Q: What surface does this nanobody cover on its target, a phage integrase N-terminal SAM-like domain-containing protein from Actinomycetes?

Target sequence: METILLAPSASLPVEDRLHLAIAAYLARYKDLSRKHAATDLRAFVSWCQERGLQPLQAQRPHIELYVRWMQEQARYKPSTVSRRLSVVIGFFRTCVIDGVLEHSPADYVRRPHVPPESPTLA

Starting binder: QVQLQESGGGLVQPGGSLRLSCIASGRITSGYIMGWFRQVPGKERTFVSGISWSRGSTYYVNSVKGRFTISRDRAKNTVYLQMNSLKPEDTAVYYCAAFRVDTYTVYWGQGTQVTVSS

The predicted pose of the binder on its target:
Amino acid sequence: METILLAPSASLPVEDRLHLAIAAYLARYKDLSRKHAATDLRAFVSWCQERGLQPLQAQRPHIELYVRWMQEQARYKPSTVSRRLSVVIGFFRTCVIDGVLEHSPADYVRRPHVPPESPTLA
Amino acid sequence: QVQLQESGGGLVQPGGSLRLSCIASGRITSGYIMGWFRQVPGKERTFVSGISWSRGSTYYVNSVKGRFTISRDRAKNTVYLQMNSLKPEDTAVYYCAAFRVDTYTVYWGQGTQVTVSS
Repeated sequence: METILLAPSASLPVEDRLHLAIAAYLARYKDLSRKHAATDLRAFVSWCQERGLQPLQAQRPHIELYVRWMQEQARYKPSTVSRRLSVVIGFFRTCVIDGVLEHSPADYVRRPHVPPESPTLA
Repeated sequence: QVQLQESGGGLVQPGGSLRLSCIASGRITSGYIMGWFRQVPGKERTFVSGISWSRGSTYYVNSVKGRFTISRDRAKNTVYLQMNSLKPEDTAVYYCAAFRVDTYTVYWGQGTQVTVSS
């Protein structure tokens, strides 16, 4: 084990930070909207965990891969992909506001096209 | 279900201290995160501090680090927020929250007013 001045990764309990960040984000929603946001956020968290990726260590390419996966493997409708991406963007923005992260990895992620018949705007 | 009741709020001068308590009724297990939020009228409720029920790991927003301390007493089903070096900008209604990790469910208390003024 190399001990060159300690490992560069965060030494804080990652699971506890994730769950606190999720709680802080969901606290901003009421009733049914909270359940929908929780469902969408849990999907992202599960996707990360299945790939050995800690959600709070995700980088922009990981979020772009999540969008691709939703489109190509899960085959969600474009409106669903857009809504779930919006929850991920909002989650990371809240992490920056609350001091959990210094920077959002979701900055500059391109939004997928959603056909006009069912626009989903926050 | 989990019910939460806060106490310990009040009026205090700048630089003073208060200790908030939050007693949970119902079962709090290892899968819970307990925390404190605060809300100023006209603004959204914001996170202040949290603690893992089982591990006791703590987290704080930057504006309260070094001044506030969260702790829990598992035997009494209670979480505390010790607030020191209070500033007027700490004035808010403080809410206790319990977050159930496996269901992403949040339970709230009724809130306790903290007022910091001369």

A: It covers a mostly helical face. The target's Leu20, Ile22, Ala23, Ala24, Leu26 and Ala27 form a nonpolar stretch, with Asp16 and His19 at one end and Arg34 and Arg42 on a neighbouring helix. Numbering is sequential along each chain, without an antibody scheme. Every structure and binding outcome here is computed, not measured.

Q: The first trial is I28L, in CDR1. Would you agree that it binds better than the starting design?

A: No, the prediction is about equal. Neither isoleucine nor leucine here makes steady contact with the target. The binder's Tyr59 gains a hydrogen bond to the backbone of target Asp98, with no evident benefit. The starting design remains the running best.

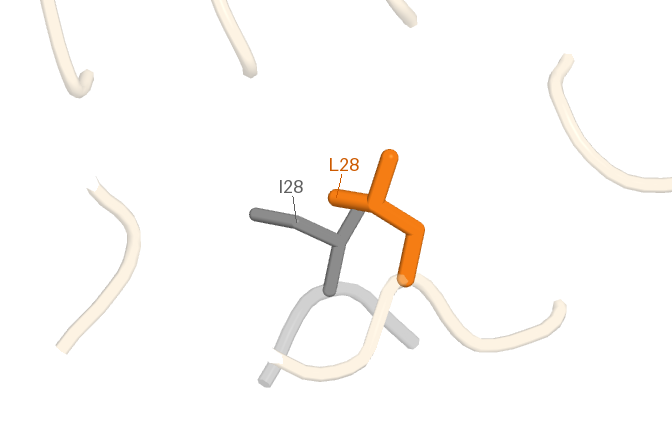
I28L has no target residue near enough to draw; close-ups show the old side chain in gray, the new in orange and target residues in blue. The close-ups each come from a single predicted structure, whose polar contacts are dashed; only those that persist from model to model count as bonds in the text.

Q: Does F99P, in CDR3, damage binding?

A: It does; predicted binding suffers. The binder's Phe99 lies against target His19, Ile22 and Ala23, while proline reaches only Ala23. Proline also restricts the backbone, which may add to the cost. Phe99 stays.

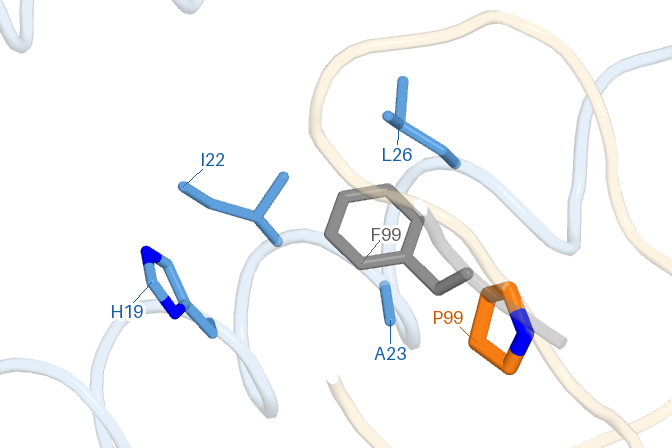
F99P beside target His19, Ile22, Ala23 and Leu26.

Q: I'm considering ordering F99I. Is it better or worse than the running best?

A: Neither; it is predicted to be about the same. Isoleucine also keeps only target Ala23, and the binder's Tyr104 loses its packing on target Ala38 and Arg42. The contacts don't explain why this is tolerated when proline is not. The swap is not kept.

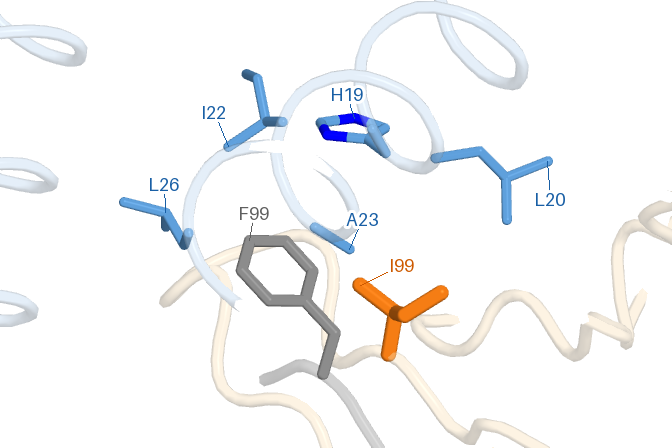
F99I beside target His19, Leu20, Ile22, Ala23 and Leu26.

Q: Does T103Q, also in CDR3, sacrifice binding strength?

A: No, predicted strength is preserved. Both residues hydrogen-bond to target Arg42 through their backbone, which probably makes the side chain matter little. With no gain, Thr103 stays.

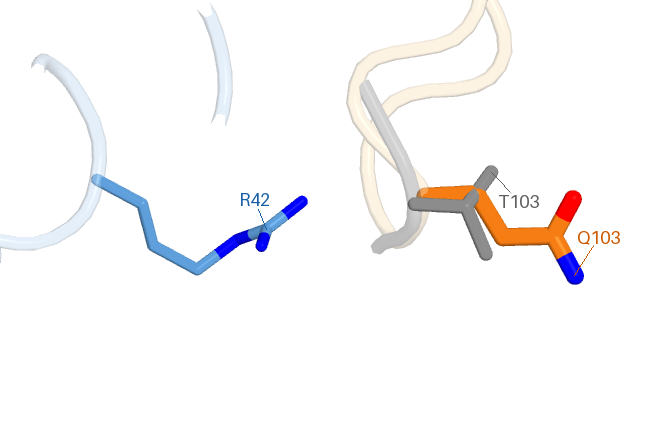
T103Q beside target Arg42.

Q: Suppose I claim that V106F, further along CDR3, beats the running best. Do you agree?

A: I agree, it is predicted to bind better. Valine only grazes target Arg34, whereas phenylalanine lies against Ala23, Leu26, Ala27 and Arg34. The larger ring plausibly covers nonpolar surface that valine cannot reach. The binder's Phe99 also trades target His19 for Leu26, and its Ser52 gains a hydrogen bond to target Asp16. V106F joins the running best.

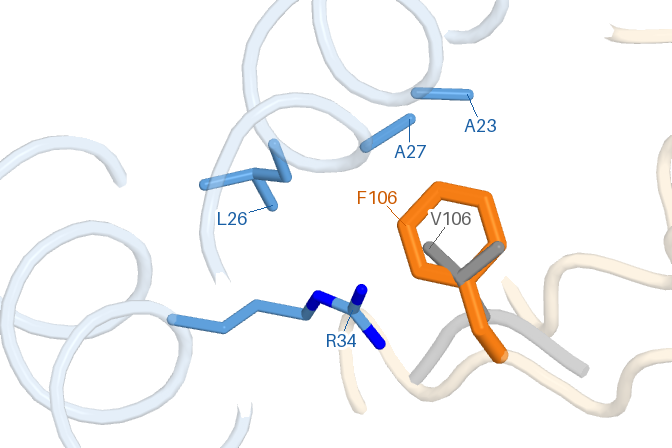
V106F beside target Ala23, Leu26, Ala27 and Arg34.

Q: Assess whether S57E, in CDR2, harms binding.

A: It doesn't; modelled binding is stable. Serine touches and hydrogen-bonds to target Asp16. Glutamate gives up that bond and brings a like charge close to Asp16, but packs against both it and target Arg17. The added contact may offset the repulsion. Ser57 stays.

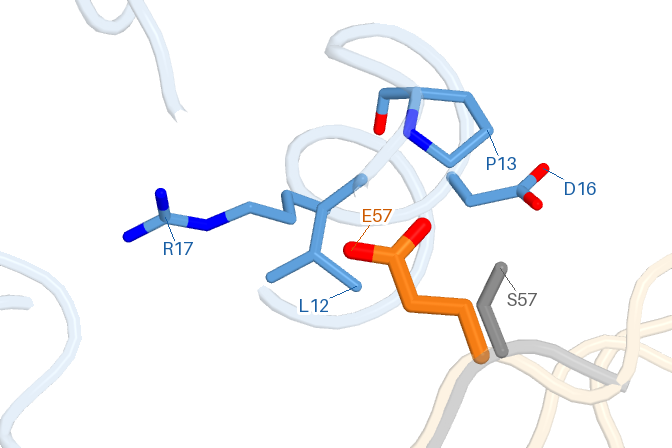
S57E beside target Leu12, Pro13, Asp16 and Arg17.

Q: If I order F106E, should I expect better or worse binding?

A: Far worse, by prediction. Glutamate forms a salt bridge with target Arg34 but leaves Ala23, Leu26 and Ala27. The binder's Phe99 loses target Ile22 and Leu26, and its Thr103 loses the bond to Arg42, though its Val101 picks up Ile22. The charge pair apparently cannot repay the lost nonpolar packing, so Phe106 stays.

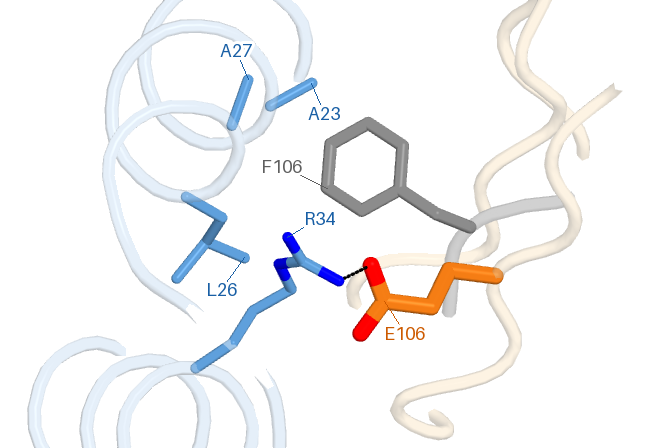
F106E beside target Ala23, Leu26, Ala27 and Arg34.

Q: Does F99W give up any strength?

A: Yes, predicted strength falls. Phe99 now meets target Ile22, Ala23 and Leu26, and tryptophan retains only Ala23. Its larger ring system may not fit the same space, so the swap is dropped.

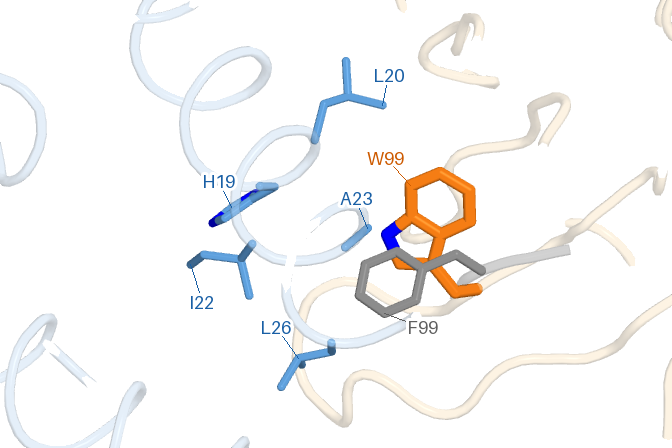
F99W beside target His19, Leu20, Ile22, Ala23 and Leu26.

Q: My claim is that Y104I, in CDR3, makes a better binder. Agree or disagree?

A: Disagree; it is predicted to bind far worse. Tyrosine spans target Ile22, Leu26, Ala38 and Arg42. Isoleucine keeps Leu26 and Ala38 and adds Arg34, but loses Ile22 and Arg42, and the backbone bond from binder Thr103 to Arg42 goes too. The long aromatic side chain seems to anchor the loop across both helices. Tyr104 stays.

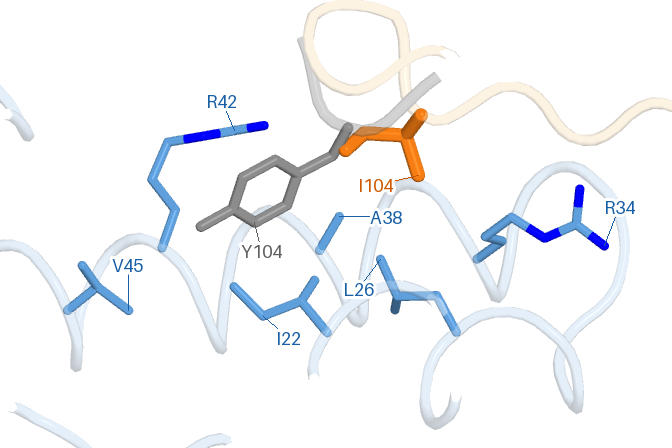
Y104I beside target Ile22, Leu26, Arg34, Ala38, Arg42 and Val45.

Q: Is I33S, in CDR1, damaging to binding?

A: It is; computed binding suffers. Isoleucine rests on target His19 and Leu20, while serine only brushes Leu20. Serine is probably too short to cover them, and the running best is unchanged.

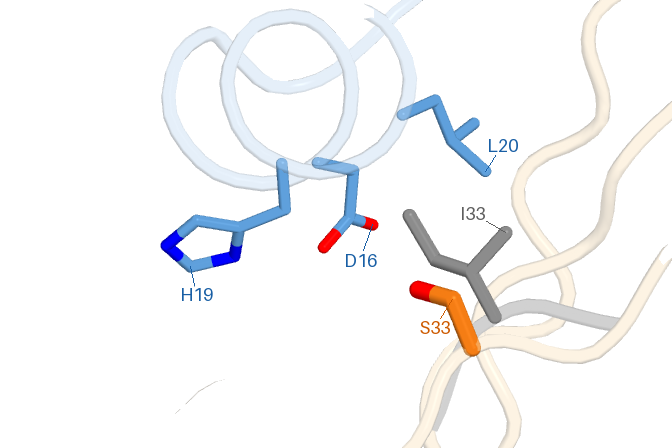
I33S beside target Asp16, His19 and Leu20.

Q: Would F99S be a better or worse variant to order?

A: Worse; predicted binding drops sharply. The model cannot place this binder with confidence, so there are no reliable new contacts to describe. Losing the ring that covers target Ile22, Ala23 and Leu26 is a plausible cause. Phe99 stays.

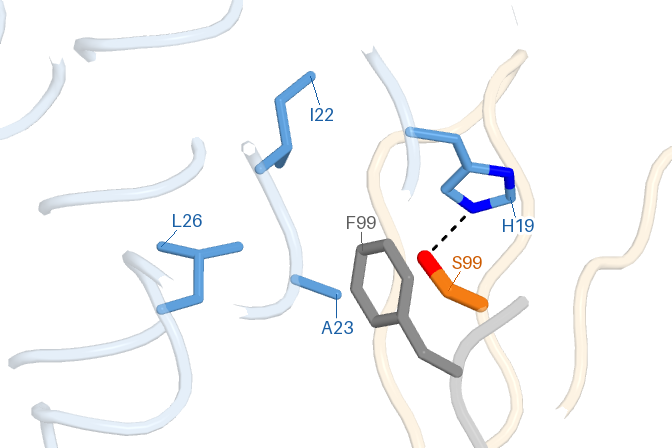
F99S with target His19, Ile22, Ala23 and Leu26.

Q: Does R55I, in CDR2, cost binding strength?

A: Yes, in the prediction it does. Arginine forms a salt bridge with target Asp16, whereas isoleucine makes only glancing contact with Pro13 and Asp16. This acidic spot appears to reward a positive partner, and Arg55 stays.

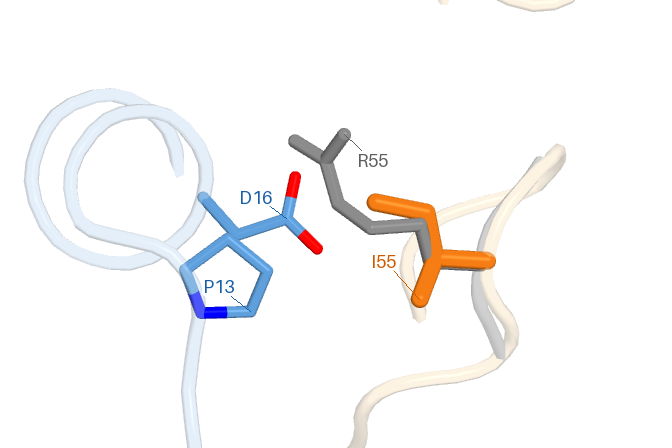
R55I beside target Pro13 and Asp16, with the old binder laid onto the new pose.

Q: Take the claim that Y59Q, also in CDR2, improves on the running best. Does it hold?

A: It holds; predicted binding is better. Tyrosine and glutamine both pack against target Leu20, so the local contacts don't explain the gain. Over in CDR3, the binder's Asp102 acquires a backbone hydrogen bond to target Arg42, which may contribute. Y59Q is carried forward alongside V106F.

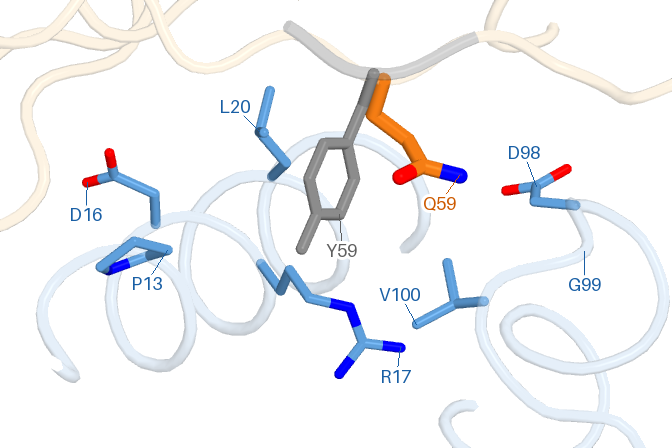
Y59Q beside target Pro13, Asp16, Arg17, Leu20, Asp98, Gly99 and Val100.

Q: Assess whether G50P, in the same loop, hurts binding.

A: It does; modelled binding suffers badly. Proline presses on target Leu20, which glycine hardly reaches, and the binder shifts on the target. Its Phe37 loses target Ala24 and its Ser52 no longer packs on Asp16, though its Arg55 gains Pro13. Proline's bulk or rigid backbone may disturb the wider fit. Gly50 stays.

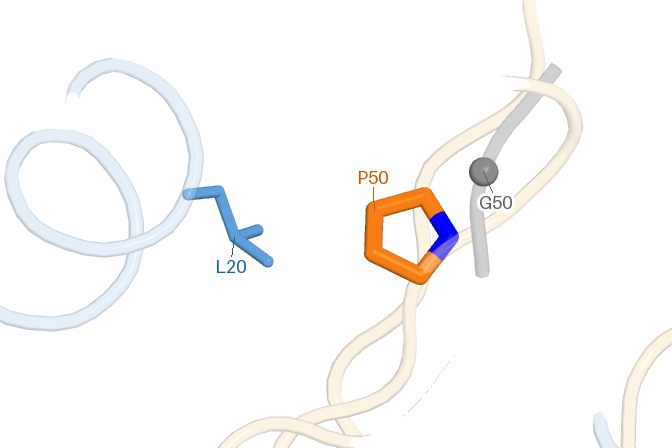
G50P beside target Leu20.

Q: I'm weighing an order of F99Y. Better or worse?

A: Far worse, according to the prediction. Tyrosine adds just a hydroxyl, yet it keeps only target Ala23, losing Ile22 and Leu26. The binder's Asp102 also loses its bond to target Arg42. The hydroxyl may be hard to accommodate in this nonpolar site, and the swap is dropped.

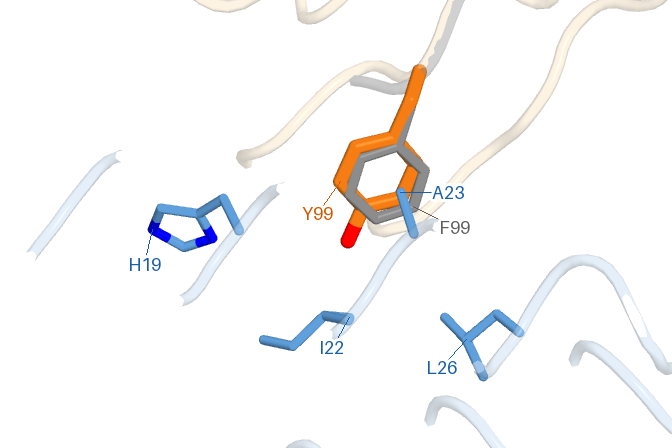
F99Y beside target His19, Ile22, Ala23 and Leu26.

Q: Does F99N sacrifice strength?

A: Yes, a great deal of predicted strength. Asparagine likewise holds only target Ala23, and binder Asp102 again loses target Arg42. Since isoleucine is tolerated with only Ala23, albeit in an earlier design, polarity and shape probably matter beyond the lost contacts. Phe99 stays.

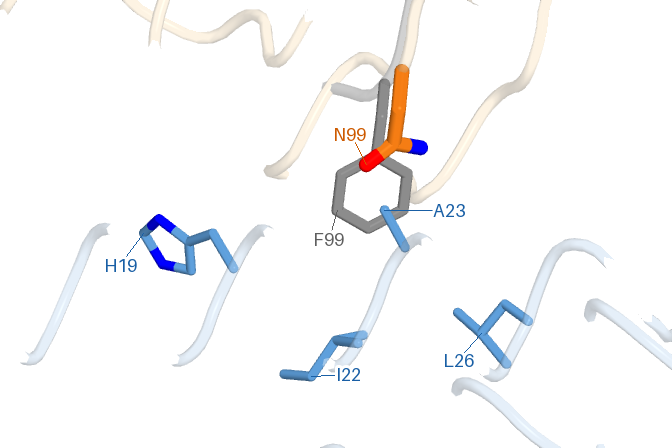
F99N beside target His19, Ile22, Ala23 and Leu26.

Q: I propose that I33R binds better than the running best. Do you agree?

A: I agree, the prediction is better. Arginine keeps isoleucine's packing on target His19 and Leu20, and adds a hydrogen bond to His19 and a salt bridge with Asp16. The binder's Phe37 also gains target Ala23. Arginine's long stem seems to supply the coverage serine lacks while its charged tip reaches the acid. I33R is kept.

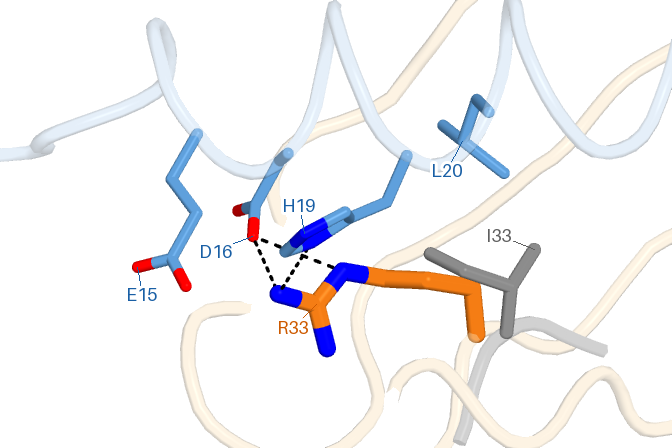
I33R beside target Glu15, Asp16, His19 and Leu20.

Q: Which design is best overall?

A: The one combining V106F, Y59Q and I33R. It is predicted to bind far better than the starting design, with a confidently modelled interface.

Final binder: QVQLQESGGGLVQPGGSLRLSCIASGRITSGYRMGWFRQVPGKERTFVSGISWSRGSTQYVNSVKGRFTISRDRAKNTVYLQMNSLKPEDTAVYYCAAFRVDTYTFYWGQGTQVTVSS

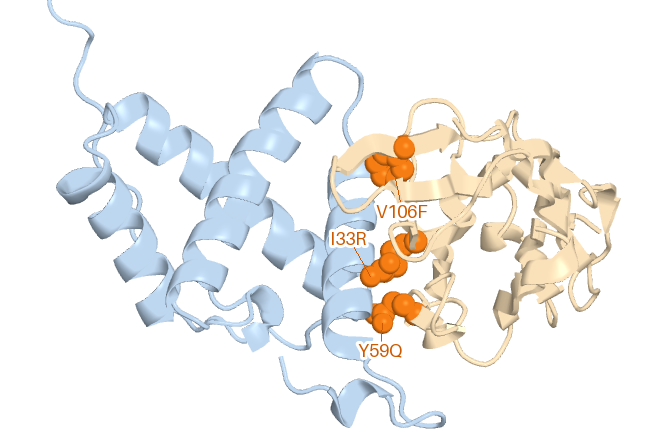
The whole final complex, with the target in pale blue, the binder in pale orange and side chains that differ from the start as orange spheres.

Q: So what does this target want from a binder?

A: The predictions favor aromatic cover from CDR3. Binder Phe99 lies over target Ile22, Ala23 and Leu26, Phe106 extends the cover to Ala27 and Arg34, and Tyr104 reaches across to Ala38 and Arg42. Framework Phe37, Phe47 and Trp108 add packing around target Ala24 and Ala27, and Glu44 pairs with target Arg28, though no trial varies these.

Around target Asp16, the predictions favor long, positive side chains: binder Arg33, which also covers His19 and Leu20, and Arg55, which also pairs with Glu15. Binder Ser52 and Ser57 add hydrogen bonds to Asp16. Glutamine is preferred to tyrosine at binder position 59, while the swaps tried at 28, 57 and 103 make little difference.

In the binder, the predictions argue against polar residues, proline or tryptophan at 99, isoleucine at 104 or 55, serine at 33 and proline at 50. They also argue against glutamate at 106, where a salt bridge comes at the expense of nonpolar packing. Added charge is favored where it keeps that packing, as arginine does at 33.